The target is a DUF2256 domain-containing protein from Collinsella aerofaciens.

Target sequence: MIEKRCLYCGKKYLAKTKRSRFCSDRCRVNANREMIVVSKAPNTITVDTIAKSAVIMRGDAAFFDAAAQRGPVKYRKACRDISETVIEKLAEWGL

Starting antibody Fv, numbered sequentially along each chain: VH: EVKLEESGGGLVQPGGSMKLSCVASRFNISNERMNWVRQSPEKGLEWVAQISDASLNYATHYAESVKGRFTISRDDSKSSVYLQMNNLRAEDTGIYYCTGGPRSNWGQGTLVTVSA VL: DIVMTQAAPSVPVTPGESVSISCRSSKSVKTKLGYDMLYWFLQRPGQSPQLLIYRASNRNSGVPDRFSGSGSGTAFTLRISRVEAEDVGVYYCMQKGPSQNTFGAGTKLELK

Computed backbone of the complex, before any changes:
């Protein structure tokens, strides 16, 4: 079992193989669904690039959310602001 | 530490026009979706308008009650958001707040009174 | 458009009591990525609204742990345990959408 971070939700999980990318079938299905949704976005970004960016940004949101709750006290506000900024931007994009 | 400060409110007759301003300090609004929200005793808090950042090409959205009469705009170089209000009606009376950011920062509000 | 409903316009309470305030939405407030974009605000007399709970269940910085949010999708609850005098005011729920935000009508918490 190998500790990895889910490409969709950003949470740590125990993977059976090194090539595992998602903590659950729900996260895998959601990542694939986002590539379809993102194809309807403005013409400045490719579908694949947008989907990869959304998966990375969700991982960052989860990481900074955890740091805002349980990390060093002096950084909690900044980590919360980063996490919420990412989540709100994803929501504005319809994701 | 973060401040949003609204200004430009006052008394105006029905059918008149008014422009509200909101200036942010210690808060970089350039990547944030910004909003105007108004408050009256009759309706409580009512969302009025929003304007996105560059990532959505500064897209705007309006409450149905103000569509066609109000225009939200921004000037990021001045850390400012504006609300142009035209053809004002009595039901537009209220305290107008500028809001935005991940913590939903609020200003102190500016009073708009529309009365004959 | 999403309609946000707070069924109780006011709730009288004795200090030390626990209370719950309900909020329902006409459509799910959940994003495609699963975030419930539901927010609770308190407006004390003479003050601007202040954020209590973000994304359904997360307390904002400085909010006492006697405040808690719960719910998902279309039904949400704000719980206040051991109500104190400074908790009086109007409580609003709000959803953040891609093209609009919508407030409930508010629930006034009053001391007896």

Every structure and outcome here is a computed prediction, and none rests on a binding measurement.

Suppose someone claims that VH G101P makes a better binder than the starting sequence. Would you agree? The prediction disagrees, putting them about equal. In CDR-H3, G101 only grazes target E88, and proline makes no lasting contact. VH R103 gains contact with target E84, to no evident benefit. The starting sequence remains the parent sequence, the best so far, on which the next edit is made.

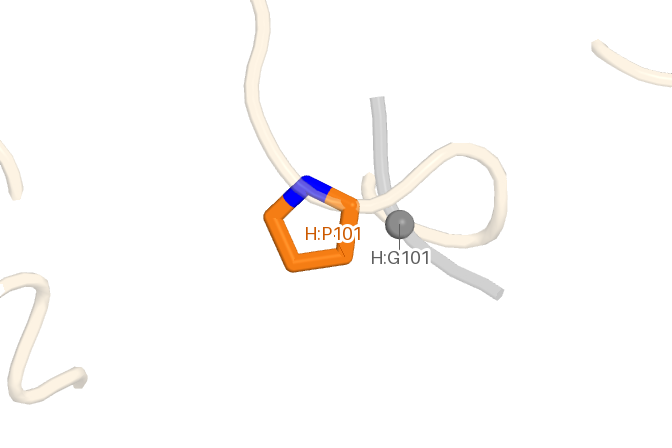
VH G101P is shown with the old side chain in gray and the new in orange; target residues, blue in these close-ups, are too distant to appear. Throughout, dashed lines are the polar contacts of just the one model drawn; some don't hold up in repeat predictions, and the text doesn't count them.

Is the VL R55L design predicted to be the better binder? No, it is comparable, and the edit is not kept. This CDR-L2 arginine forms a salt bridge with target E84 but also lies near the like-charged target R80. Leucine gives up both interactions while still resting against target E84 and I87, so the lost attraction and the relieved repulsion may cancel.

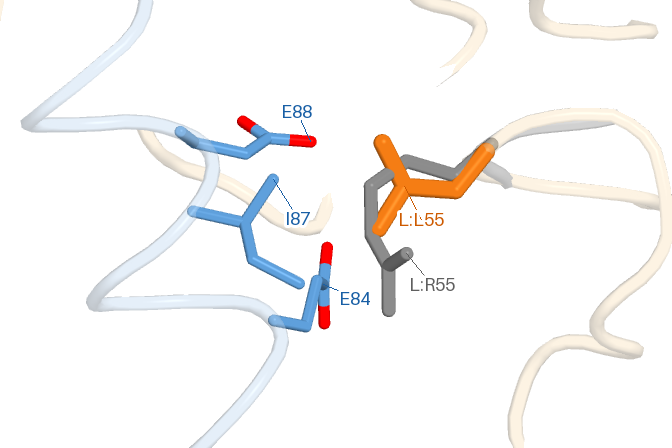
VL R55L is shown with target E84, I87 and E88, the old binder superimposed on the new pose.

How would you characterise the impact of VL K96R on the bound state? Its predicted stability is essentially unaltered. In CDR-L3, lysine and arginine both lie against target E88 and form a salt bridge with it, so either positive side chain seems to serve. A new contact between VH P102 and target T85 brings no clear gain, and lysine stays.

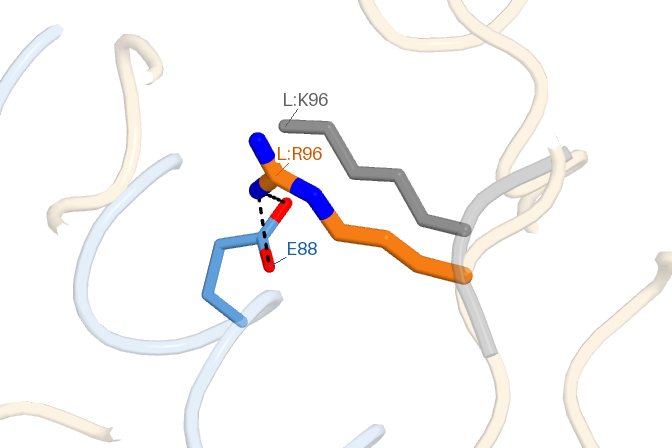
VL K96R is shown beside target E88.

Could you tell me whether VH S55P improves affinity? No, predicted affinity is steady. The CDR-H2 serine touches target W93 and hydrogen-bonds to it, whereas proline offers only nonpolar contact, with target I50 and W93. VL P98 also reaches target G94, while VL Y54 and R55 lose packing against target R80 and E84, respectively. These exchanges appear to balance, and the parent sequence stands.

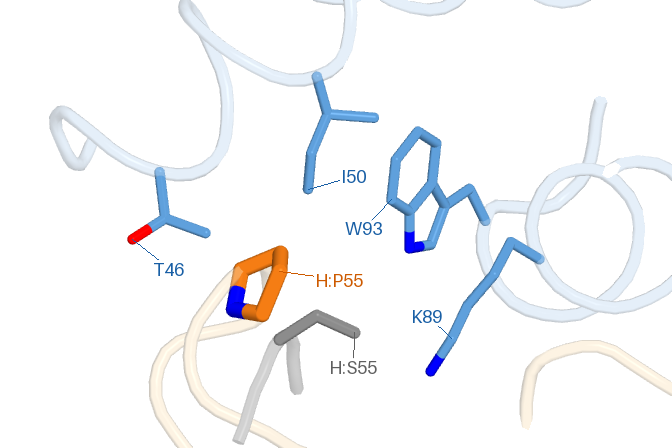
VH S55P is shown with target T46, I50, K89 and W93.

Would you agree that VL Y35S makes a better binder? The model finds it about equal, so it is set aside. The CDR-L1 tyrosine leans on target I87, which the small serine scarcely reaches. VL R55 also loses its unfavorable proximity to target R80. Either that compensates, or the ring contributes little.

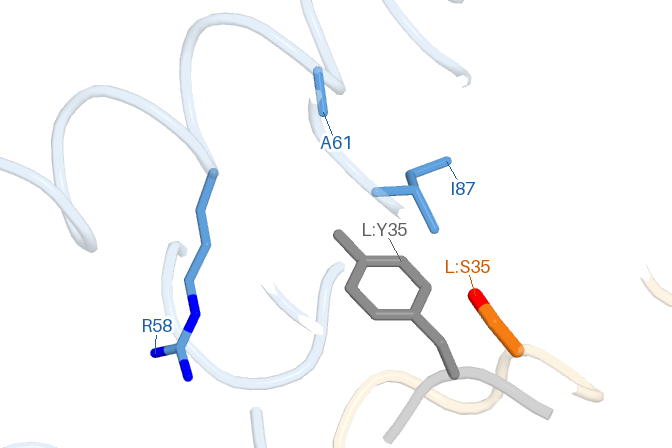
VL Y35S is shown with target R58, A61 and I87.

Is VL Y35F, at the same position, predicted to bind better? No, it is comparable. Phenylalanine keeps the contact with target I87, and VL K32 gains a salt bridge with target E34. Together with the serine result, this suggests that neither the hydroxyl nor the ring is essential. Tyrosine remains.

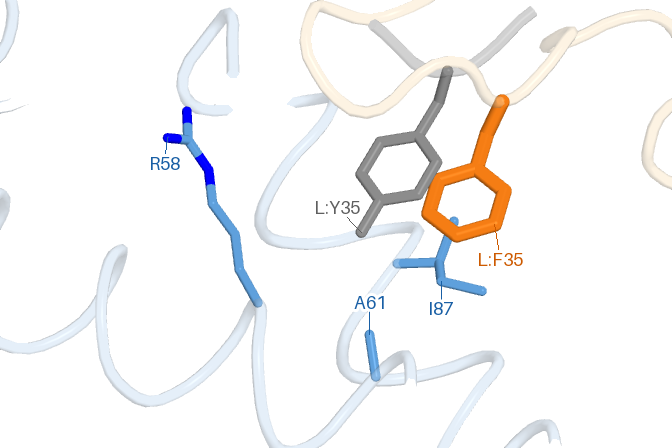
VL Y35F is shown with target R58, A61 and I87.

What does VL M37G do to the bound state? It is predicted to destabilise it, and the edit is dropped. This CDR-L1 methionine fits against target E88 and A91 on a helical surface. Removing the side chain plausibly leaves a gap and loosens the loop, but the design's position on the target is too uncertain for its contacts to be read.

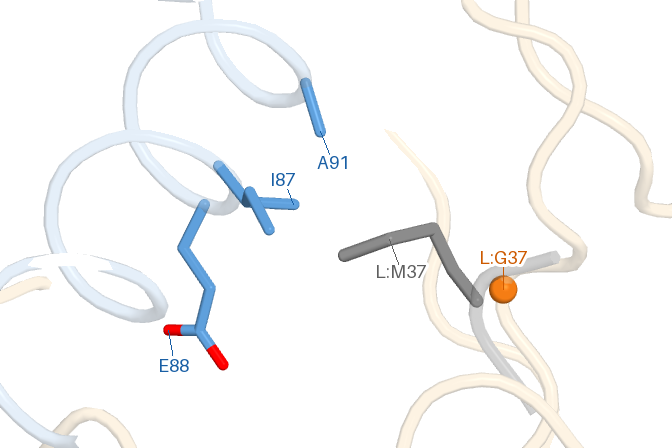
VL M37G is shown near target I87, E88 and A91, with the variant overlaid on the earlier design's pose.

Does VL R55Q improve affinity for the target? No, computed affinity holds steady, and arginine stays. Like leucine, glutamine keeps contact with target E84 and I87 without carrying a charge. VH R103 now forms a salt bridge with target E84, and VL N58 meets target R80. Both replacements suggest that position 55 can do without its positive charge.

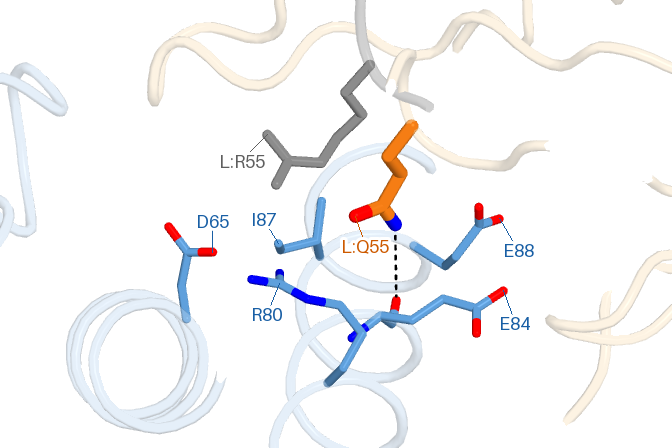
VL R55Q is shown with target D65, R80, E84, I87 and E88.

Is it fair to claim that VL Y39L makes a better binder? No, it is predicted to be about equal. This CDR-L1 tyrosine just brushes target E88, and the shorter leucine has no consistent target contact. There seems to be little to lose here, and the parent sequence is unchanged.

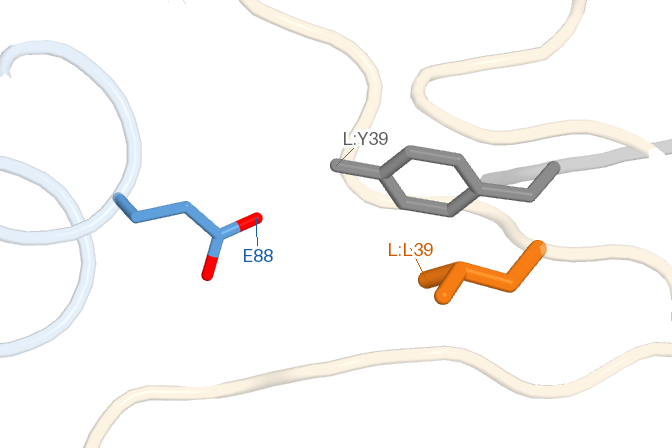
VL Y39L is shown near target E88.

Is the VH L56P design predicted to be the better binder? Yes, and it becomes the parent sequence. In CDR-H2, leucine touches target E92 and W93, while proline retains only E92. VH S55 also lets go of target W93, and the VH N31 backbone loses its hydrogen bond to target K89. In exchange, VH E32 touches and hydrogen-bonds to target T85, and VH R33 settles against target E88. Proline restricts the backbone, so it may favor a loop shape that seats neighboring CDR-H1 better.

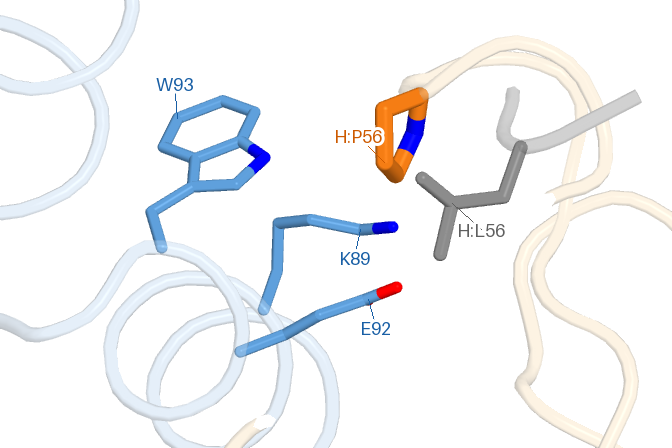
VH L56P is shown with target K89, E92 and W93.

How does VL L33F affect the bound state? It is stabilised in the prediction, and the edit is carried forward. The CDR-L1 leucine nestles among target R58, L90 and L95, with a backbone-to-backbone hydrogen bond to L95. Phenylalanine preserves all this, reaches target A54, and hydrogen-bonds through its backbone to target R58. VL T31 gains packing and a hydrogen bond with target L95, while VL K32 loses its backbone bond there. The larger ring probably fills this mostly nonpolar patch more completely.

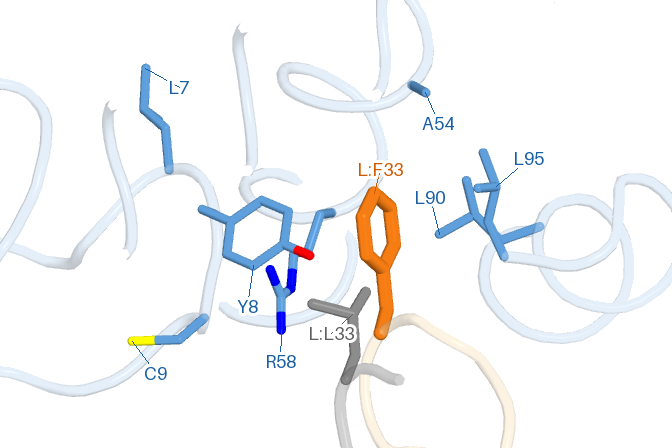
VL L33F is shown with target residues including A54, R58, L90 and L95.

Can you say whether VH R33I improves affinity? No, predicted affinity drops, so arginine is retained. In the parent sequence, this CDR-H1 arginine lies along target E88 and E92 and forms a salt bridge with E88. Isoleucine touches target E88 and K89 but cannot pair with an acid. VH H61 picks up target E92 as VH P56 loses it, and a backbone hydrogen bond to target K89 passes from VH S55 to VH N31. These shifts apparently cannot replace a positive charge between glutamates.

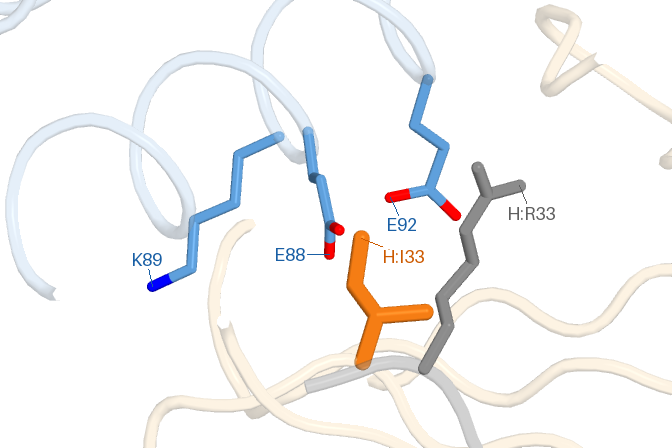
VH R33I is shown with target E88, K89 and E92.

Would you accept the claim that VL M37W makes a better binder? The prediction rejects it: binding is far worse, and methionine stays. Methionine now sits against target I87 and A91, whereas tryptophan meets E88 and A91. VL T31 loses its hold on target L95, and VH E32 its packing with target T85. The rigid, bulky ring may displace its neighbors. Given the glycine result, this site seems to need a side chain of intermediate size.

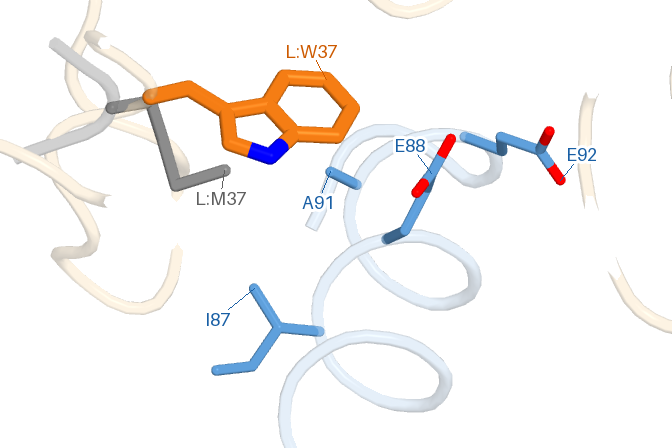
VL M37W is shown with target I87, E88, A91 and E92.

Is VL T31S predicted to give the better binder? No, it is predicted worse and is discarded. Both side chains at this CDR-L1 position hydrogen-bond to the backbone of target L95, but only threonine also fits snugly against target A91 and L95. VL K32 regains its backbone bond to target L95, while VH E32 loses packing with target T85. Threonine's extra methyl group is the likely advantage.

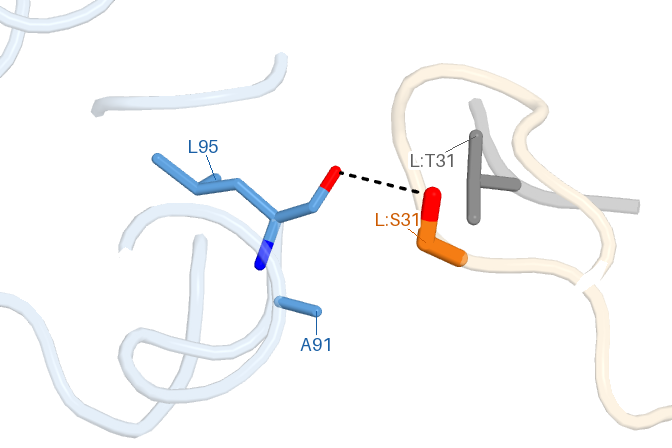
VL T31S is shown with target A91 and L95.

What impact does VH R33Q have on the bound state? The model strongly destabilises it, and the parent sequence stands. Glutamine hydrogen-bonds to target E92 but gives up arginine's packing and its salt bridge with target E88. Also lost are the VH E32 packing with target T85, the VH S55 backbone bond to target K89 and the VH P56 contact with target E92. With both a nonpolar and a neutral polar replacement faring worse, arginine's charge and reach appear to matter.

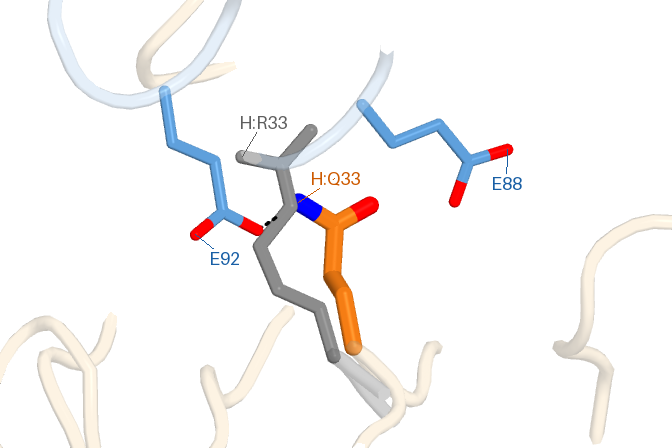
VH R33Q is shown with target E88 and E92.

Does VH E32Q improve this binder's affinity? Yes, predicted affinity improves, and the edit joins the parent sequence. In CDR-H1, glutamine keeps the hydrogen bond to target T85, though not glutamate's packing. Framework residue VL Y54 gains a hydrogen bond to target Q69, while VL K96 loses packing with target E88. The contacts alone do not clearly explain the gain, but removing a negative charge that faces a helix rich in acidic residues may help.

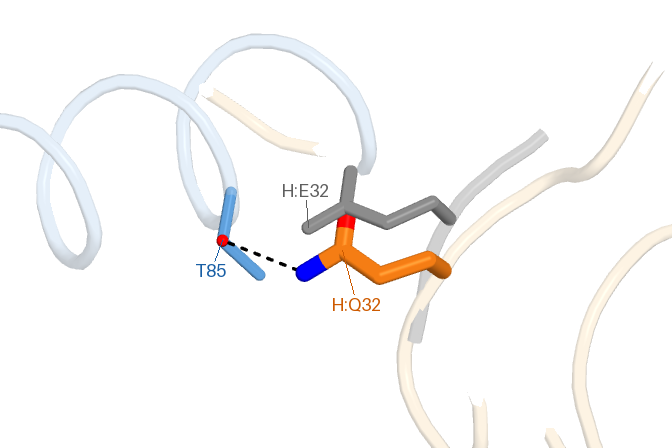
VH E32Q is shown beside target T85.

Would you agree that VL P98Y makes a better binder? It is predicted to be about equal and is not kept. The CDR-L3 proline only skims target A91 and E92. Tyrosine makes firmer contact with E92, but VL T31 loses packing with target L95, which may offset it.

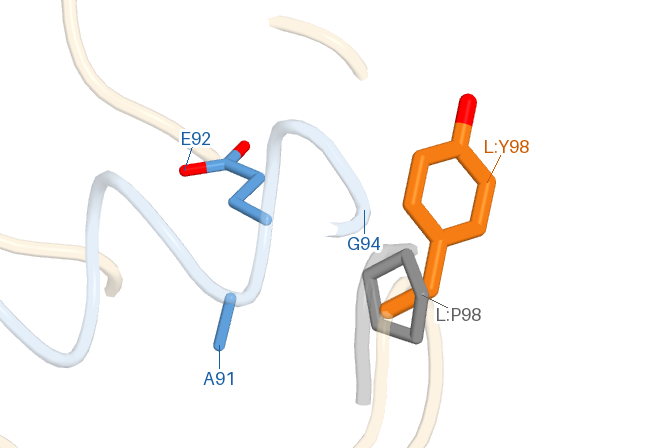
VL P98Y is shown with target A91, E92 and G94.

The best design overall carries VH E32Q + VH L56P + VL L33F. It is predicted to bind far better than the starting sequence, with a confidently modelled interface.

Final sequence: VH: EVKLEESGGGLVQPGGSMKLSCVASRFNISNQRMNWVRQSPEKGLEWVAQISDASPNYATHYAESVKGRFTISRDDSKSSVYLQMNNLRAEDTGIYYCTGGPRSNWGQGTLVTVSA VL: DIVMTQAAPSVPVTPGESVSISCRSSKSVKTKFGYDMLYWFLQRPGQSPQLLIYRASNRNSGVPDRFSGSGSGTAFTLRISRVEAEDVGVYYCMQKGPSQNTFGAGTKLELK

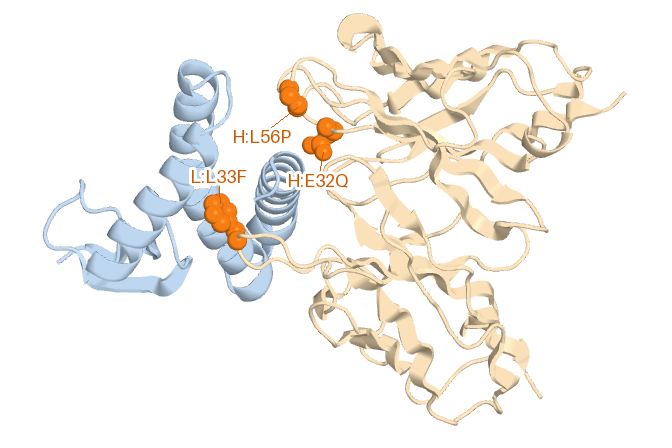
The final complex is shown with the target in pale blue, the binder in pale orange and the side chains that differ from the start as orange spheres.

For this target, the predictions favor a binder that covers the helical stretch from D81 to E92 and the L95 just beyond it. On the nonpolar side, they favor an aromatic ring at VL 33 against target R58, L90 and L95, threonine at VL 31 against target A91 and L95, and a flexible, medium-sized methionine at VL 37 against target I87 and A91.

On the polar side, they favor arginine at VH 33 to pair with target E88, neutral glutamine at VH 32 to hydrogen-bond with target T85, and proline at VH 56 beside target E92. Lysine or arginine serves at VL 96, also facing target E88. Salt bridges from VH D53 to target K89 and VH R103 to target D81 persist in the final model, though neither binder residue is edited to test them.

The replacements tried at VL 35, 39, 55 and 98 and at VH 55 and 101 make little predicted difference. The changes to avoid, by these predictions, are removing the charge at VH 33, stripping away or greatly enlarging the side chain at VL 37, and trimming the methyl group from VL T31.